Biochemist: The surface in question is a mostly helical patch, mixing aromatic, aliphatic and charged side chains, on a sunflower (Helianthus annuus) protein of the pyruvate/phosphoenolpyruvate kinase-like domain superfamily. The binder is a nanobody, numbered sequentially rather than by an antibody scheme.

Target: MRCCTDELRVRAEELFRTATRDVKHYVEFWKQVPPTEPYRVILGDVRDKLYKTRERARHLLAHDISDVPEETN

Starting nanobody: QVQLAESGGGLVQAGGSLRLSCAASGRTSSLYVMGWFRQAPGKERDFVAGISLDSGNIYYADSVKGRFTITRDNYKNTLYLQMDSLKPEDTAVYYCKGFYRDYSTGKFEFVWGQGTLVTVSS

Modelled complex:
């Protein structure tokens, strides 16, 4: 099972990196959205999905992948 | 890139109905939100209705609740706005607006269609 464990770790690292980048890009976009933008309510659904995706990836990495960066708000 | 094209506008009597279409093309798998705005003469664009494409949650402006209905055809990547019980104050140019991710830059973007005119006569 070691080769399968290594493949799972690599895939989990890639997922976390991608999900972290997506959250970062969304946060930068959100900073540019005017407070009066009527779409803001709907955009909350997109934010929730992106955060959940990153959280799932972080959970997959929880025990053996200490060098993967975690992005904070 | 994502492009939006509206259709279905026209002249209708008060109390009548119209259905607007917004066809999305290009990298439509990158769309997260689609919605409708309208701009009456001399006014700013106002939100009408929108949908989160992932959750399916639909939102309406108070002025159109109960009269307008969003539906979608995921197969054709098309959003519809069914407008019933139309009033002269619904006269406006109706715009489709999308929210998508540009995968080449990684940035999130808005996109507008060209607009379709709805005129409601008394």
């Amino acid at each position: 099972m070691r080769c399968c464990t290594d493949e799972l770790r690599v895939r989990a690292e890639e997922l976390f990196r991608t999900a972290t980048r997506d959250v970062k890009h969304y946060v930068e976009f959100w900073k540019q959205v005017p407070p009066t933008e009527p779409y803001r309510v709907i955009l909350g659904d997109v934010r929730d999905k992106l955060y959940k995706t990153r959280e799932r990836a972080r959970h997959l990495l929880a025990h053996d992948i200490s060098d993967v960066p975690e992005e904070t708000n | 890139q994502v492009q939006l094209a509206e259709s279905g506008g026209g002249l209708v009597q008060a109390g009548g109905s119209l259905r607007l279409s917004c066809a999305a093309s290009g990298r439509t798998s990158s769309l997260y939100v689609m919605g409708w705005f309208r701009q009456a003469p001399g006014k700013e664009r106002d939100f009408v209705a929108g949908i989160s494409l992932d959750s399916g949650n639909i939102y309406y402006a108070d002025s159109v609740k109960g009269r307008f209905t969003i539906t979608r055809d995921n197969y054709k990547n098309t959003l519809y706005l069914q407008m019933d019980s139309l009033k002269p104050e619904d006269t406006a140019v109706y715009y489709c607006k999308g929210f998508y991710r540009d995968y080449s830059t990684g940035k999130f973007e808005f996109v507008w269609g060209q607009g379709t005119l709805v005129t409601v006569s008394s």

Structural biologist: Every structure and binding effect here is computed, not measured. Each round compares a nanobody mutation with the baseline, the best design so far.

Biochemist: After D54T, does the nanobody bind more or less avidly?

Structural biologist: Apparently neither; predicted binding looks unchanged. CDR2 loses a negative charge, but neither version docks convincingly, so there are no contacts to compare.

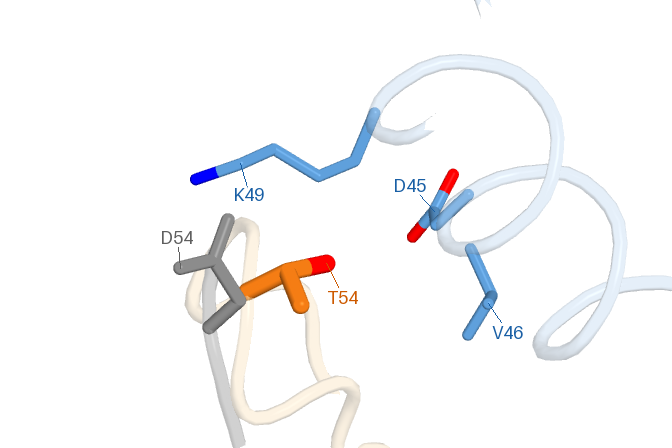
D54T, with the old side chain gray, the new one orange, and target Asp45, Val46 and Lys49 blue. Only one of the repeated predictions is pictured each time, with dashes for its possible hydrogen bonds; a bond that most other predictions lack is treated as absent in the text.

Biochemist: What's the effect of R101L on binding?

Structural biologist: Neutral, as modelled. Swapping this CDR3 arginine for a hydrophobic leucine leaves the nanobody's placement uncertain.

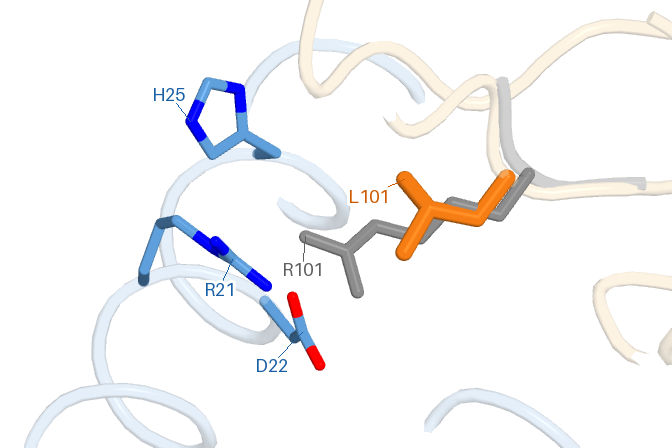
R101L with target Arg21, Asp22 and His25.

Biochemist: Does D54A improve complementarity at the interface?

Structural biologist: No, computed binding is about the same. Trimming this CDR2 side chain to a methyl group settles the docking no better than threonine does.

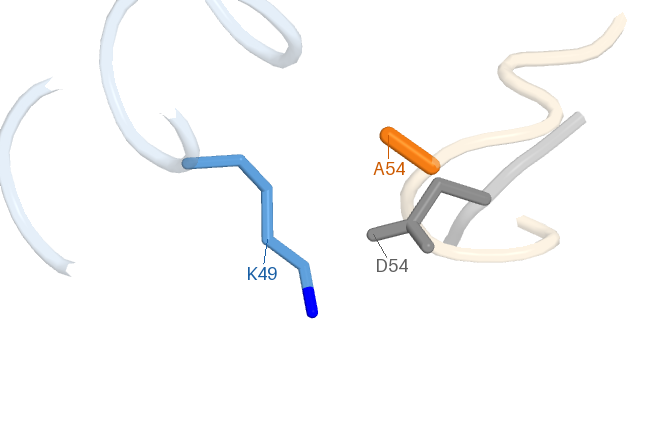
D54A with target Lys49.

Biochemist: Does binding survive G35K intact?

Structural biologist: No, it is predicted to weaken. A long, charged lysine may be hard to fit where CDR1 has glycine, though there is no dependable complex to confirm that.

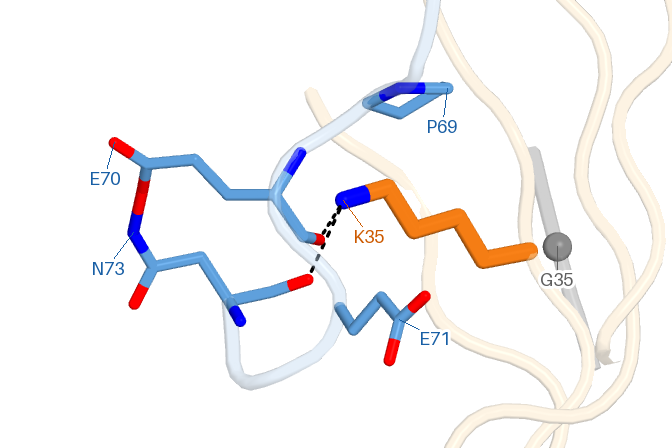
G35K, the old binder laid onto the new pose, with target Pro69, Glu70, Glu71 and Asn73.

Biochemist: With F108R, is binding tighter or looser?

Structural biologist: Looser, the prediction suggests. CDR3 trades an aromatic ring for a positive charge, but the docking is too uncertain to say why that hurts.

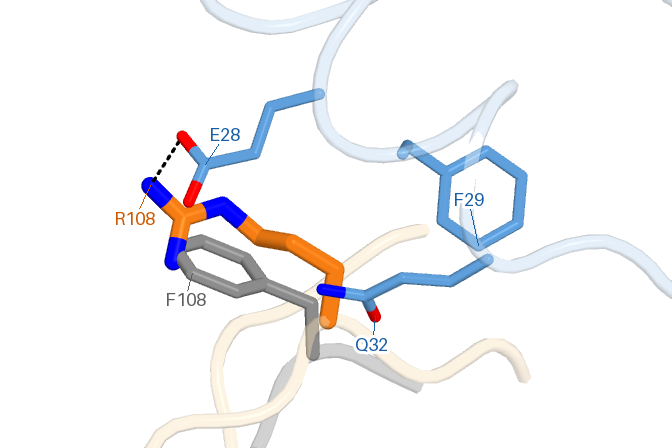
F108R, the old binder laid onto the new pose, with target Glu28, Phe29 and Gln32.

Biochemist: What's the effect of F110I?

Structural biologist: Negative, by prediction. Isoleucine keeps this CDR3 position hydrophobic, so the ring's size or shape may matter, though neither version gives trustworthy contacts.

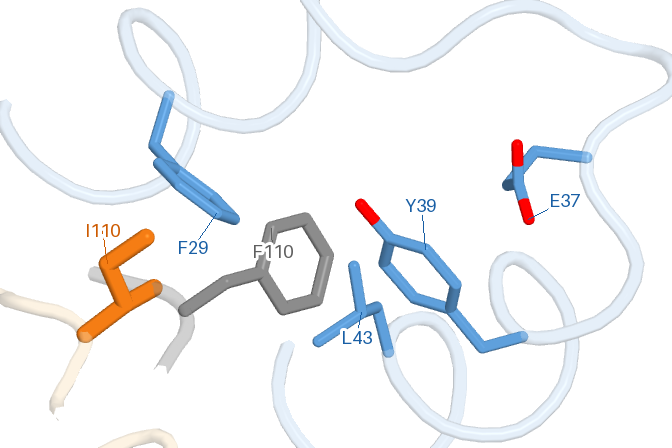
F110I with target Phe29, Glu37, Tyr39 and Leu43.

Biochemist: Does V33F improve the fit?

Structural biologist: No, modelled binding worsens. Phenylalanine may be too bulky at this CDR1 position, but with the placement unresolved that is a guess.

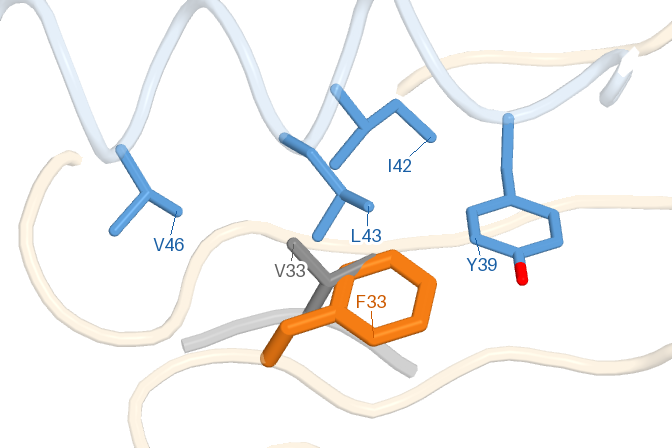
V33F with target Tyr39, Ile42, Leu43 and Val46.

Biochemist: Does binding come through R101Q intact?

Structural biologist: Yes, and it is predicted to improve greatly, so this becomes the baseline. The nanobody now docks credibly, with its Gln101 hydrogen-bonding to target Asp22. Leucine also removes the arginine's charge and gains nothing, so I infer that glutamine's polar amide is what suits this spot.

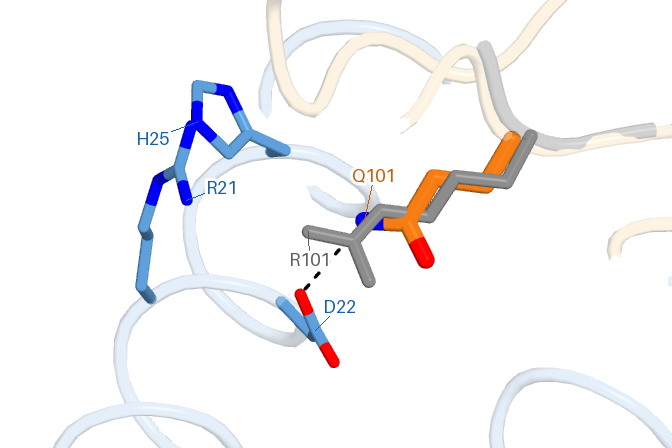
R101Q with target Arg21, Asp22 and His25.

Biochemist: After Y59F, does it bind more or less avidly?

Structural biologist: Less avidly, it seems from the model. In CDR2, Tyr59 rests against target Val41 and Ile42 and hydrogen-bonds to Asp45. Phenylalanine keeps the packing but lacks the hydroxyl, so the missing bond is the likely cost.

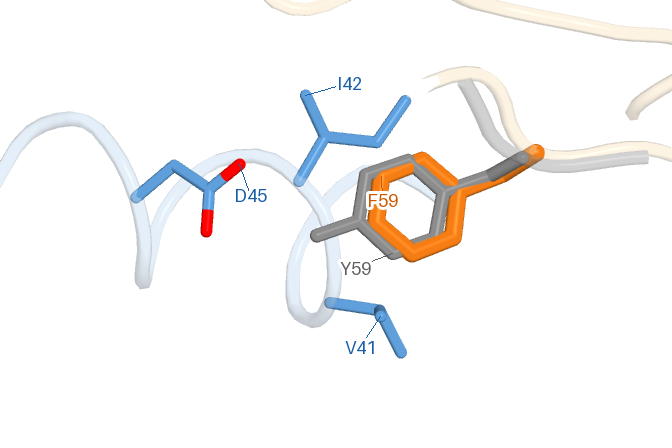
Y59F with target Val41, Ile42 and Asp45.

Biochemist: What's the verdict on G106Y?

Structural biologist: Positive, as computed, and it joins R101Q in the baseline. Gly106 in CDR3 only grazes target His25, whereas tyrosine lies against both His25 and Arg21. The ring probably helps by covering helix surface that glycine cannot reach.

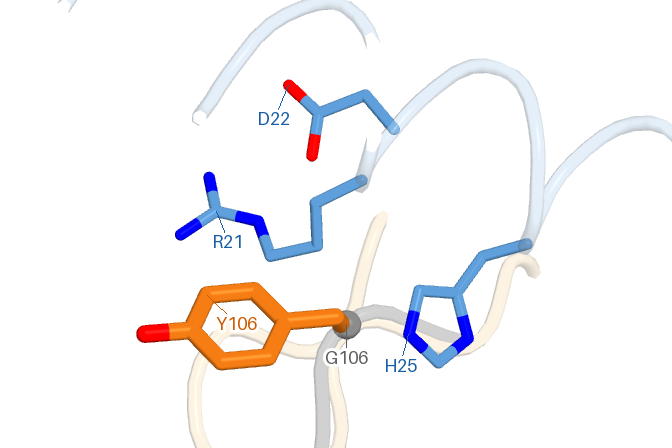
G106Y with target Arg21, Asp22 and His25.

Biochemist: Does F110D make the surfaces more complementary?

Structural biologist: No, predicted binding worsens. Nanobody Phe110 contacts target Phe29, Glu37 and Tyr39, while aspartate keeps only Phe29. Elsewhere the nanobody loses Gly35's backbone hydrogen bond to target Tyr39, Phe37's packing against Pro38, and Lys97's salt bridge to Glu37. A carboxylate near the target's acidic loop plausibly unsettles that whole region.

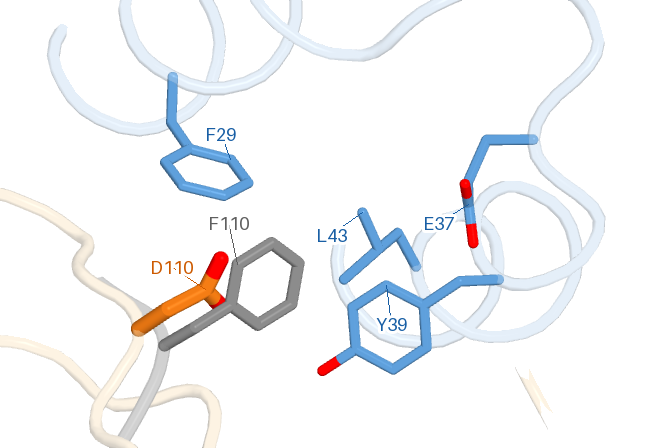
F110D with target Phe29, Glu37, Tyr39 and Leu43.

Biochemist: Does binding survive N57F?

Structural biologist: It weakens in the model. Asn57 in CDR2 hydrogen-bonds to target Asp45, and phenylalanine leans on Ile42 instead. The hydrophobic contact apparently doesn't repay the polar one.

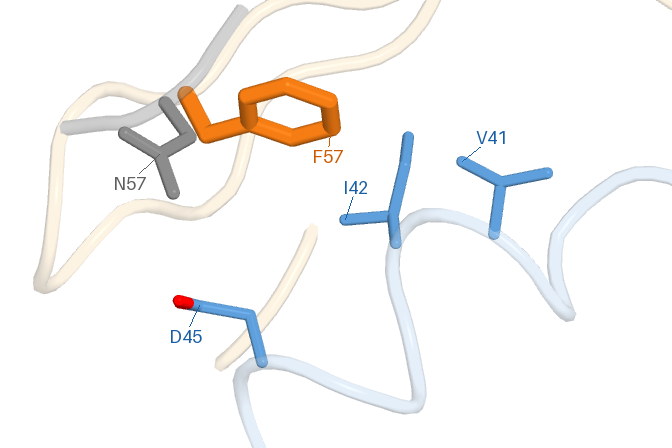
N57F with target Val41, Ile42 and Asp45.

Biochemist: And Y59F on the baseline that now has Tyr106: more avid or less?

Structural biologist: Less, the prediction says again. The ring still meets target Val41 and Ile42, and the bond to Asp45 again disappears, which strengthens the case for the hydroxyl.

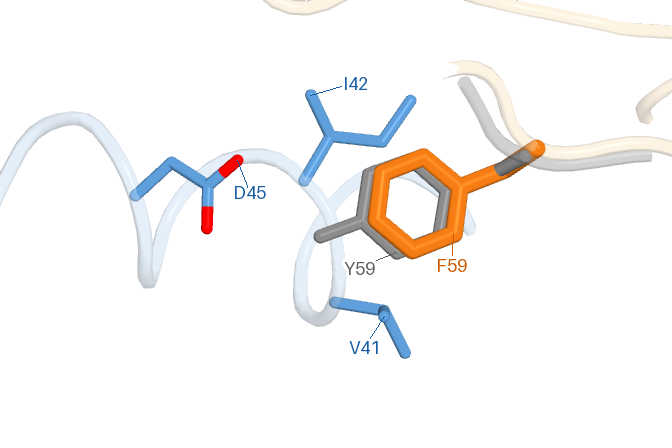
Y59F beside target Val41, Ile42 and Asp45.

Biochemist: What's the effect of F99L?

Structural biologist: Positive, by prediction, and it is carried into the baseline. Phe99 in CDR3 touches target Tyr26, Phe29, Leu43 and Val46, while leucine keeps just the aromatic partners. Nanobody Thr105 gains a backbone hydrogen bond to target His25, and Phe110 exchanges contact with Glu37 for Leu43. Meanwhile nanobody Asp54 loses its salt bridge to target Lys49, and Phe108 loses contact with Leu50. Perhaps the smaller side chain lets CDR3 settle better, but these mixed changes don't fully explain the gain.

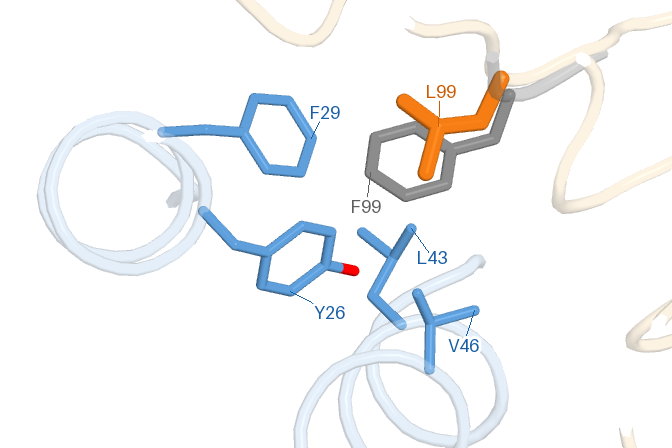
F99L with target Tyr26, Phe29, Leu43 and Val46.

Biochemist: Does Y32L improve complementarity?

Structural biologist: No, computed binding is essentially unchanged, so Tyr32 stays in CDR1. Tyrosine spans target Val46 and Leu50, and leucine reaches only Val46. In possible compensation, nanobody Asp54 regains its salt bridge to target Lys49, and Phe108 meets target Asp22.

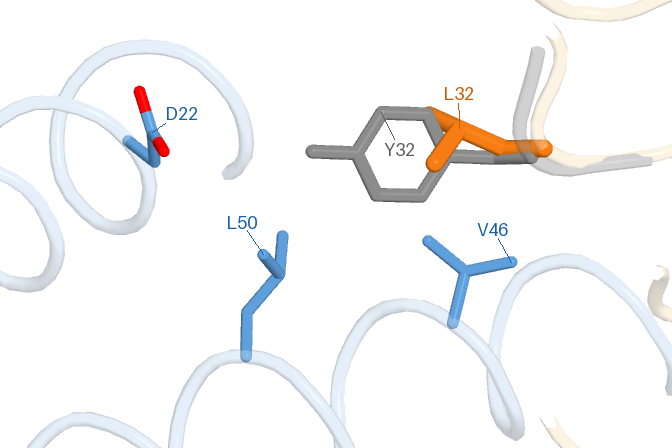
Y32L with target Asp22, Val46 and Leu50.

Biochemist: Does binding survive Y103S intact?

Structural biologist: Yes, intact as modelled, but no better, so the baseline stands. Neither tyrosine nor serine at this CDR3 position makes lasting contact with the target, which probably explains the tolerance.

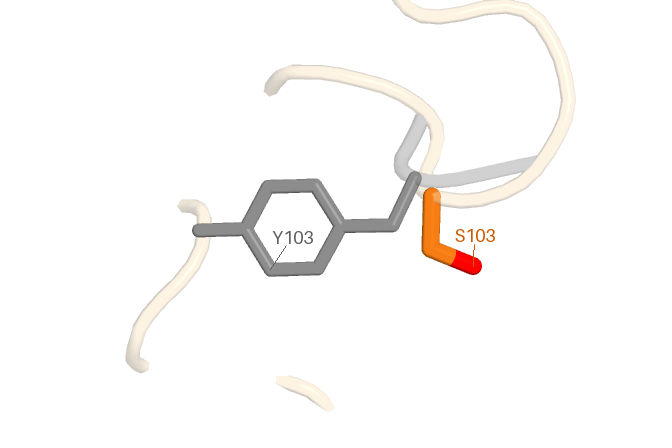
Y103S, with no target residue near enough to be drawn.

Biochemist: After Y106F, is binding stronger or weaker?

Structural biologist: Neither, by prediction, and tyrosine stays. Phenylalanine covers target Arg21 and His25 just as tyrosine does. Here the ring seems to be enough, unlike at nanobody position 59.

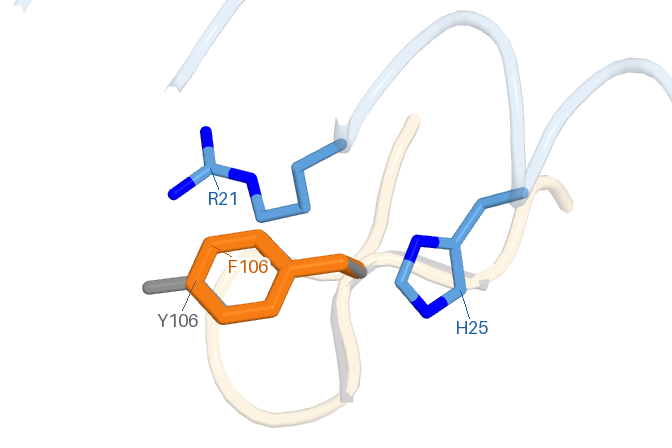
Y106F with target Arg21 and His25.

Biochemist: How would you sum up F108T?

Structural biologist: Negative, as computed. Nanobody Phe108 sits against target His25, Tyr26 and Phe29, and threonine loses His25. Nanobody Tyr32 picks up target Tyr26, but Gly35 and Tyr59 lose their hydrogen bonds to target Tyr39 and Asp45, and framework Phe37 leaves target Pro38. The cost may lie in that wider loosening.

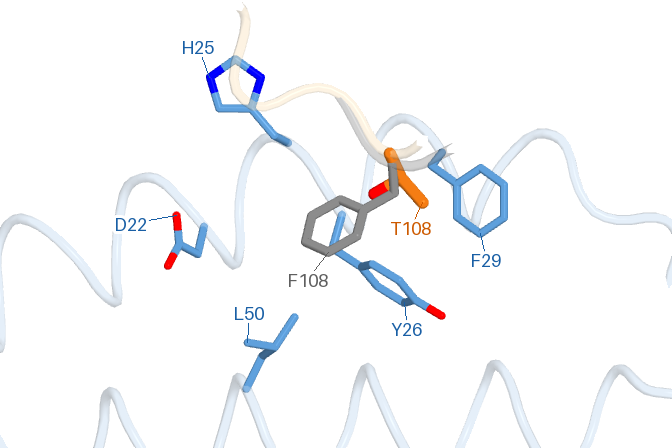
F108T with target Asp22, His25, Tyr26, Phe29 and Leu50.

Biochemist: Does F108P improve the fit?

Structural biologist: No, predicted binding is about the same, and Phe108 stays. Like threonine, proline keeps target Tyr26 and Phe29 and loses His25, while nanobody Tyr32 gains Tyr26. Nanobody Thr105's backbone bond to His25 goes too. Yet the contacts with target Pro38, Tyr39 and Asp45 survive, suggesting that preserving them matters more than having an aromatic ring here.

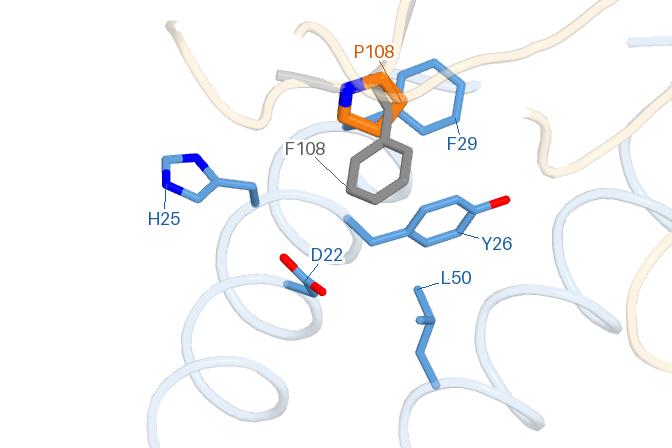
F108P with target Asp22, His25, Tyr26, Phe29 and Leu50.

Biochemist: Which design is best overall?

Structural biologist: F99L+R101Q+G106Y, which has a confidently modelled interface and is predicted to bind far better than the starting nanobody.

Its sequence: QVQLAESGGGLVQAGGSLRLSCAASGRTSSLYVMGWFRQAPGKERDFVAGISLDSGNIYYADSVKGRFTITRDNYKNTLYLQMDSLKPEDTAVYYCKGLYQDYSTYKFEFVWGQGTLVTVSS

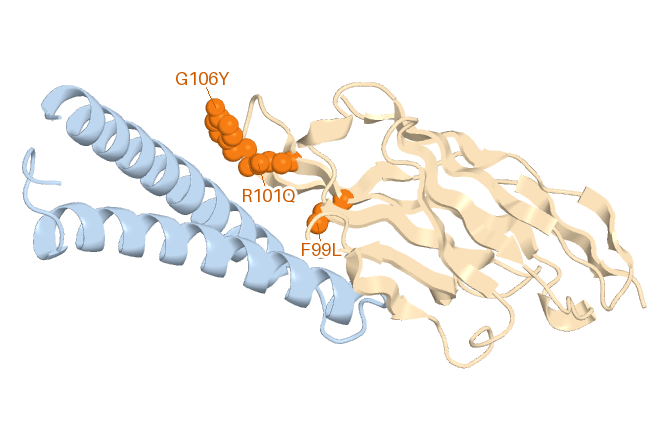
The whole final complex, target pale blue and nanobody pale orange, with the side chains of F99L+R101Q+G106Y as orange spheres.

Biochemist: So what does this target want from a binder?

Structural biologist: In CDR3, the predictions favor glutamine at 101 to bond with target Asp22, an aromatic ring at 106 over Arg21 and His25, and leucine rather than phenylalanine at 99 against Tyr26 and Phe29. They also favor phenylalanine at 110, against target Phe29, Tyr39 and Leu43, and either phenylalanine or proline at 108.

In CDR2, they favor polar partners for target Asp45, supplied by Ser52, Ser55, Asn57 and Tyr59. Nanobody Val33, Gly35, Phe37 and Phe47 gather around target Tyr39, while Lys97 pairs with target Glu37. Nanobody positions 32 and 103 look tolerant, as does 54, though it is varied only before the docking is clear.

The predictions argue against removing the hydrogen-bonding groups at 57 and 59, or placing threonine at 108 or aspartate at 110. On the uncertainly docked starting design, they also disfavor phenylalanine at 33, lysine at 35, arginine at 108 and isoleucine at 110.